Student: The target is a DUF1440 domain-containing protein from a Chloroflexota bacterium. Its site is mostly helical, with phenylalanines and alanines flanked by charged residues.

The target sequence is MRGIRIISGSDFSFRKLFKGAAAGFAATAPMSLTMLIGWTLLPKREKYPLPPRLITEEITERVGIEDDMTEAQLVGLTIFSHFGYGALFGSIYAPLSERLPMHSSLKGGFAGLAVWVGSYLGWLPAVGILSPATRHPWRRNLLMILAHLVWGVTLGEMTRKLIAEDQE

The starting 83-residue minibinder is GKEKEKEEKKKILKKILEKALKEKEINDALAEKGIKYLAKLAKEKPGSKEYRKARVNLIMTLGKAAFFAFVAGFSQILIEDLN

The two are predicted to dock like this:
């Protein structure tokens, strides 16, 4: 049975949000694998750190903690933030995906592209954390777009499976 | 067949959940470490080496705790779906 729930007074919406967050979190693993493999294929001059590390470096520099961090701590924080970002957008995706009468892989793929556009052409350059993607090498843009498509497709399929029990 | 596959998945997920709950016990210890680092930030002079290390260690402790809490929560949801 399907009902309307008020998030503050009901846990039904919370469970859906958490399932979306879990799917986005888990989808970040194959995304990260795609990024690691693709990074090895880049030309030497383009083999500087990928955006998750660059974003973490910029933020830790701005808050004044970067000089106090070991390399291992910075890598760890990059991983925590990268997966957290995936979880955040997965939690947003889950309720919104119900309003789109599309195949789950296609919905997920569009969501991945939307996150890439909103991040790399939107708020990250707007706050000056990264240059706009229009100034990035095309191979790095292609890699990150592919990674976001892998994330988005995985998110779409996992969210469908996790939420299908609520609609059957 | 399908029952055997489901029992194997349940066995694997139970092992994942047991490991995640053991990590949850470790995360409770990390919360205690977080309180200790917070106390250090209150005690130490801002800008000192000890203050700066405590600040980073607090951030890393919180990050680890959140990460493993997510793993535990996800594993528990999957196990509930199998029951």

How do they meet?

Tutor: The binder's second helix lies across target F18, F25 and F80 and reaches target D68 and Q73. All structures and binding outcomes here are computational estimates, and none has been measured. Each variant is compared with the parent sequence, the best design so far.

Student: Is binding impaired by M60N in the binder?

Tutor: Yes, it's predicted to be severely impaired. M60 rests against target Q73, G76 and F80, whereas the asparagine variant has no reliable placement. A short polar group probably cannot replace that long nonpolar chain.

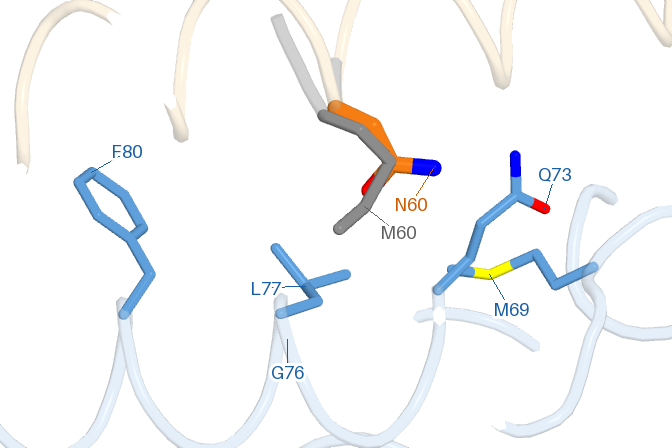
M60N near target Q73, G76 and F80, with the old side chain gray, the new one orange and target residues blue. Only one of the repeated predictions is pictured each time, with dashes for its possible hydrogen bonds; the discussion ignores those that don't recur across predictions.

Student: If F74N went into the binder, would the complex be more or less stable?

Tutor: Far less stable, by prediction. F74 covers target A22, A26 and M158. With asparagine the binder's position becomes uncertain, suggesting that this nonpolar patch needs a hydrophobic partner.

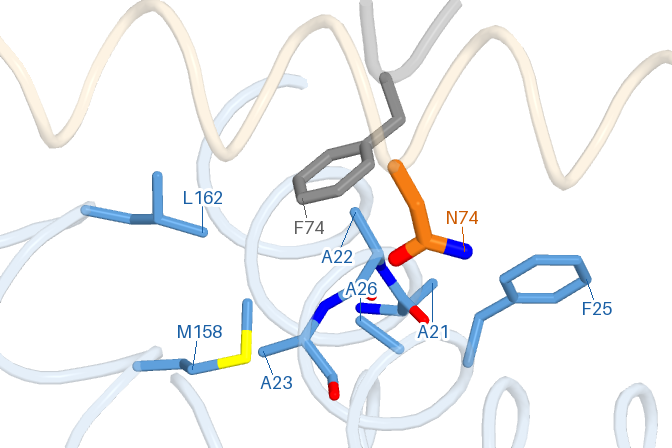
F74N overlaid on the parent's pose, near target A22, A26 and M158.

Student: Judge the V71S variant: does binding drop?

Tutor: No, predicted binding holds steady. Serine gives up valine's contact with target F25, while binder M60 picks up target L77. The valine contact seems dispensable, but the parent sequence stays unchanged.

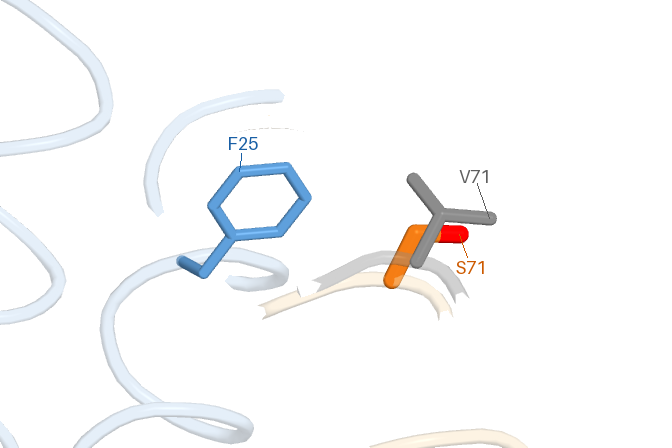
V71S beside target F25.

Student: Does I59L impair binding?

Tutor: Not at all; modelled binding is enhanced, so L59 joins the parent sequence. Isoleucine grazes target I65 and L77, and leucine only I65. Elsewhere, binder M60 gains target L77, binder I77 meets target R15, and binder D81 forms a salt bridge with R15, while binder R55 loses its contacts. The different branching may let the helix settle better.

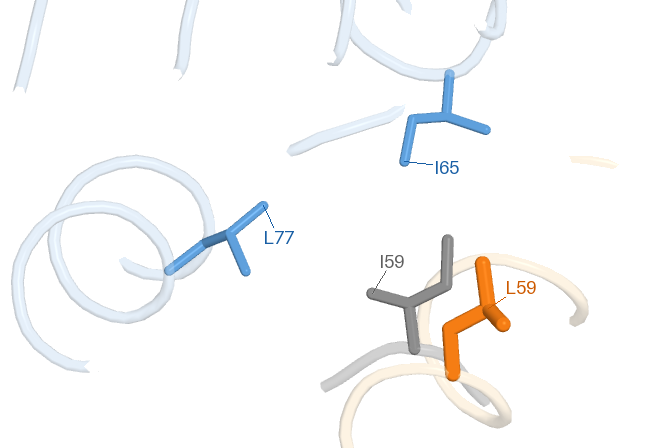
I59L beside target I65 and L77.

Student: Would V56K make the complex more or less stable?

Tutor: Much less stable in the prediction. V56 nestles against target D68 and M69. Lysine might seem a match for that aspartate, yet no dependable binding arrangement emerges, perhaps because it is too long and polar.

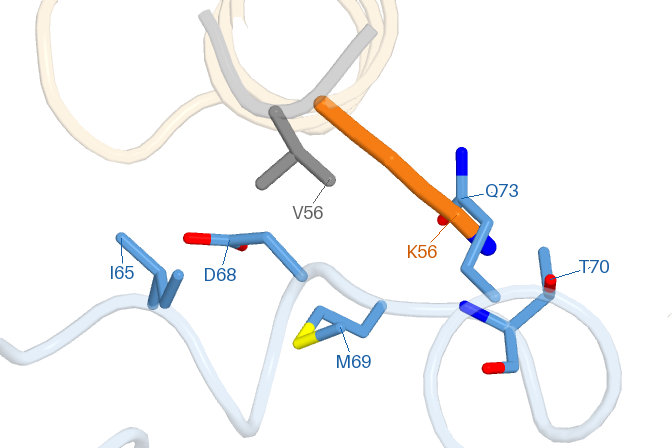
V56K overlaid on the parent's pose, near target D68 and M69.

Student: And with V56S, does binding drop?

Tutor: Yes, predicted binding drops sharply, and the placement is again unresolved. Since a small polar residue also fails, valine's compact nonpolar surface against target D68 and M69 is probably what matters.

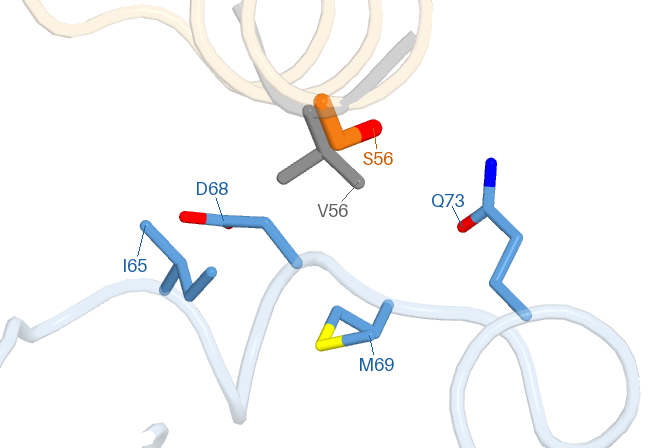
V56S overlaid on the parent's pose, near target D68 and M69.

Student: Is binding impaired by R52Y with I77T?

Tutor: Yes, the expected impairment is large, with no clear docking position. Tyrosine cannot keep R52's salt bridge to target D68, and threonine offers less hydrophobic surface where I77 meets target R15 and F18. Either substitution could be responsible.

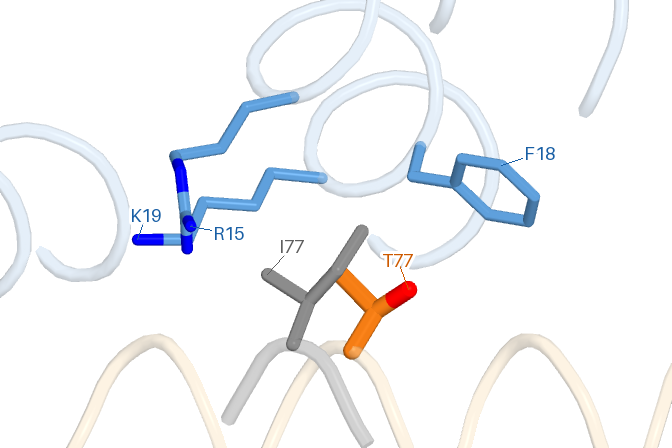
I77T overlaid on the parent's pose, near target R15 and F18.

Student: If N57D and L78S went in together, how stable would the complex be?

Tutor: Far less stable, as computed, and its geometry is uncertain. In the parent sequence, N57 hydrogen-bonds to target Q73 and L78 just brushes target K19. Losing asparagine's hydrogen-bond donor could matter, as could losing a helix-favoring leucine; the effects can't be separated.

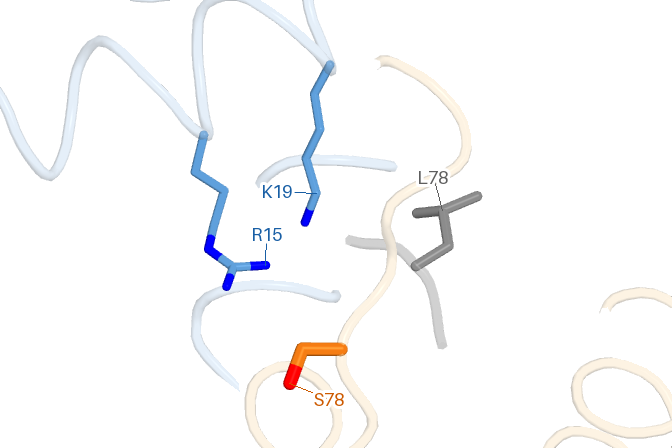
L78S overlaid on the parent's pose, near target R15 and K19.

Student: Judge E80R with D81E: does binding drop?

Tutor: Yes, steeply in the prediction, leaving no trustworthy arrangement. E80 forms a salt bridge with target R15, and D81 with both R15 and K19. Arginine may repel this positive patch, though lengthening residue 81 could also hurt.

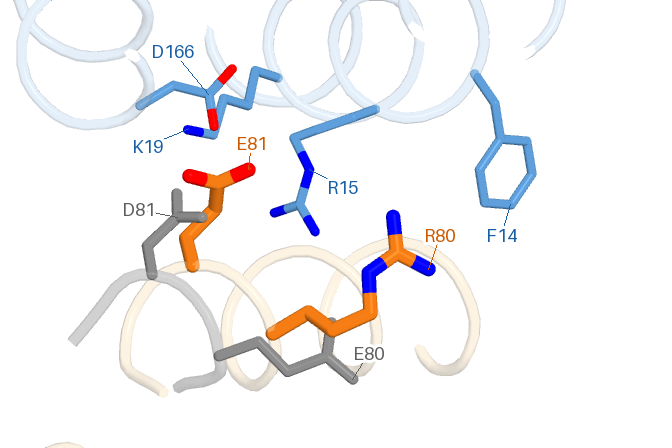
E80R and D81E overlaid on the parent's pose, near target R15 and K19.

Student: Is binding impaired by F67N?

Tutor: Yes, modelled binding is badly impaired. F67 lies against target F25 and F80, and with asparagine the binder finds no well-defined seat. A small amide likely suits these aromatic rings poorly.

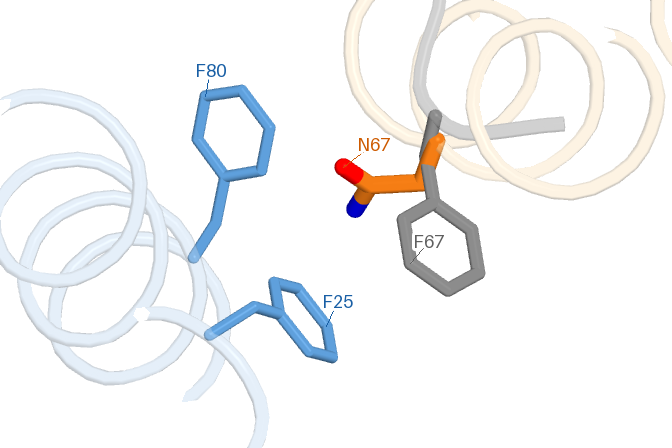
F67N beside target F25 and F80.

Student: Would the complex be more or less stable with F67M?

Tutor: Again, it's predicted to be far less stable, without a reliable placement. Methionine is nonpolar too, so target F25 and F80 appear to need the ring's size or flat shape as well.

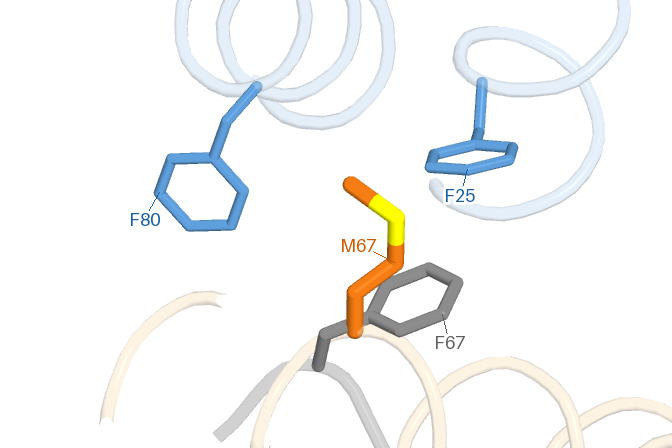
F67M beside target F25 and F80.

Student: Take K49M with G63A: does binding drop?

Tutor: No, predicted binding climbs, and both enter the parent sequence. Alanine reaches target F80, where glycine had no lasting contact, and may also steady the helix. Neither residue at position 49 consistently touches the target. This pair alone can't assign the credit.

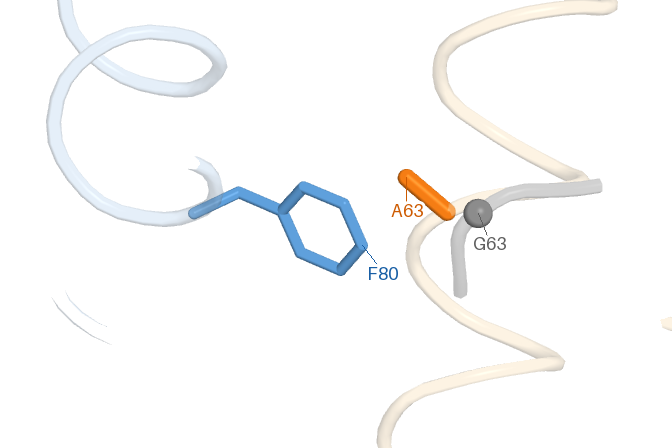
G63A beside target F80.

Student: Is binding impaired by the reversal M49K, keeping A63?

Tutor: Yes, computed binding is impaired, so M49 stays. Methionine therefore contributes in its own right. Neither side chain engages the target from this spot on the second helix, so contacts don't explain why.

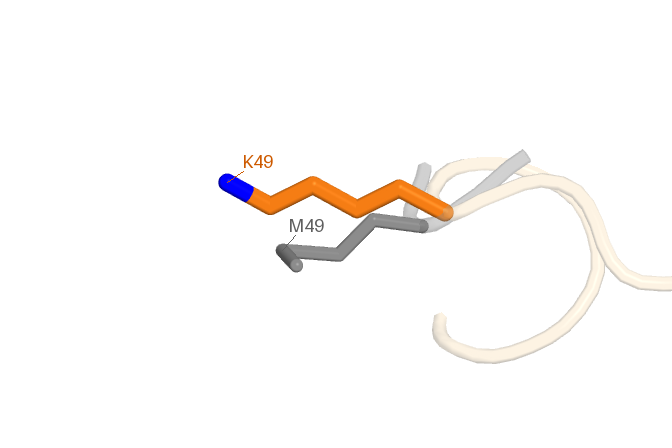
M49K, with no target residue close enough to draw.

Student: If L59F went in, would the complex be more or less stable?

Tutor: Much less stable, according to the prediction. Leucine only skims target I65, while phenylalanine presses on I65 and L77, and binder R55 regains target G64 and I65. Added contact is no guarantee of a better fit, and the ring may be too bulky here.

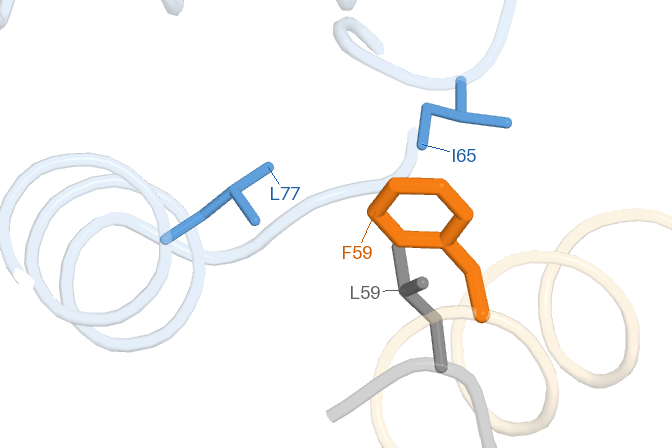
L59F beside target I65 and L77.

Student: Judge R52N with G73M: does binding drop?

Tutor: Yes, it's expected to drop heavily. Asparagine trades the salt bridge to target D68 for a hydrogen bond. Methionine lies against target F18 and A22, where glycine hardly reached F18. The binder shifts, its I77 losing target F18 and its D81 losing the bridge to target R15. Crowding, lost charge pairing or both may be responsible.

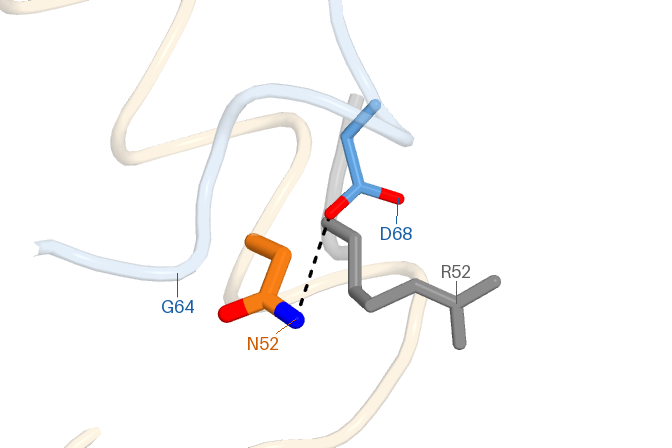
R52N beside target G64 and D68.

Student: Is binding impaired by N27Y?

Tutor: Not at all; predicted binding is enhanced, and Y27 is carried forward. It sits in the binder's first helix, and neither residue makes a persistent target contact. An effect on the binder's own fold is possible, but the contacts offer no explanation.

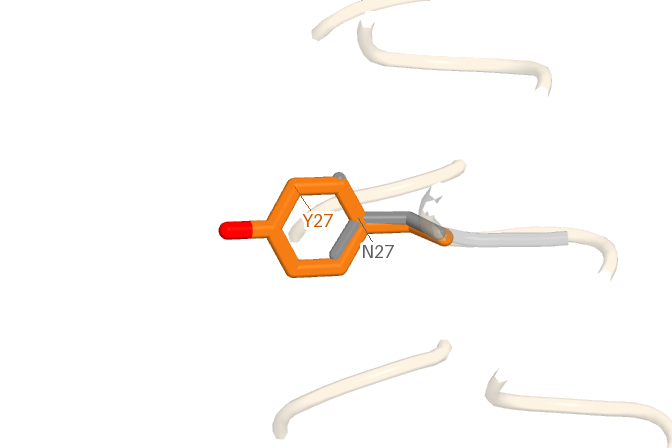
N27Y, with no target residue close enough to draw.

Student: With N57T and F70E, would the complex be more or less stable?

Tutor: Far less stable, as modelled. Threonine loses the hydrogen bond to target Q73. F70 spans target F18, A21, A22 and F25, whereas glutamate keeps only F25, and binder F74 slips off target K19 and L162. A charge on this nonpolar patch is plausibly costly, though neither substitution is tested alone.

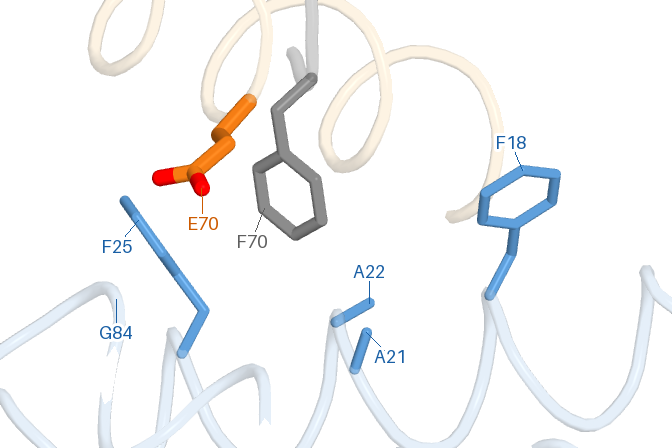
F70E among target F18, A21, A22 and F25.

Student: Which design is best overall?

Tutor: The one carrying N27Y, K49M, I59L and G63A. It has a confidently modelled interface and is predicted to bind far better than the start.

Its sequence is GKEKEKEEKKKILKKILEKALKEKEIYDALAEKGIKYLAKLAKEKPGSMEYRKARVNLLMTLAKAAFFAFVAGFSQILIEDLN

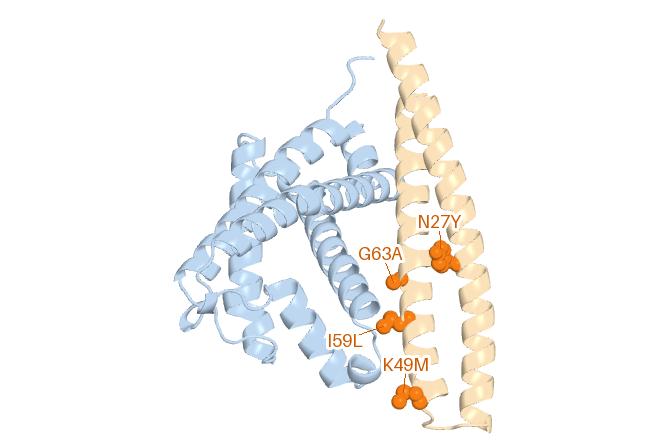
The whole final complex, with the target pale blue, the binder pale orange and side chains that differ from the start as orange spheres.

Student: What does this target want from a binder?

Tutor: The predictions favor a helix with a well-fitted hydrophobic face. Single substitutions support compact V56 against target D68 and M69, long nonpolar M60 across target Q73, G76 and L77, aromatic F67 on target F25, and large hydrophobic F74 over target A22.

Paired substitutions give less certain support to aromatic F70, nonpolar I77, small residues at 63 and 73, and N57's hydrogen bond to target Q73. The same goes for complementary charges at either end: binder R52 facing target D68, and binder E80 and D81 facing the target's R15 and K19 patch.

The predictions also favor leucine at 59 and, away from the contacts, M49 and Y27. They tolerate serine at 71, but argue against polar replacements at 56, 60, 67 and 74, methionine at 67, and phenylalanine at 59.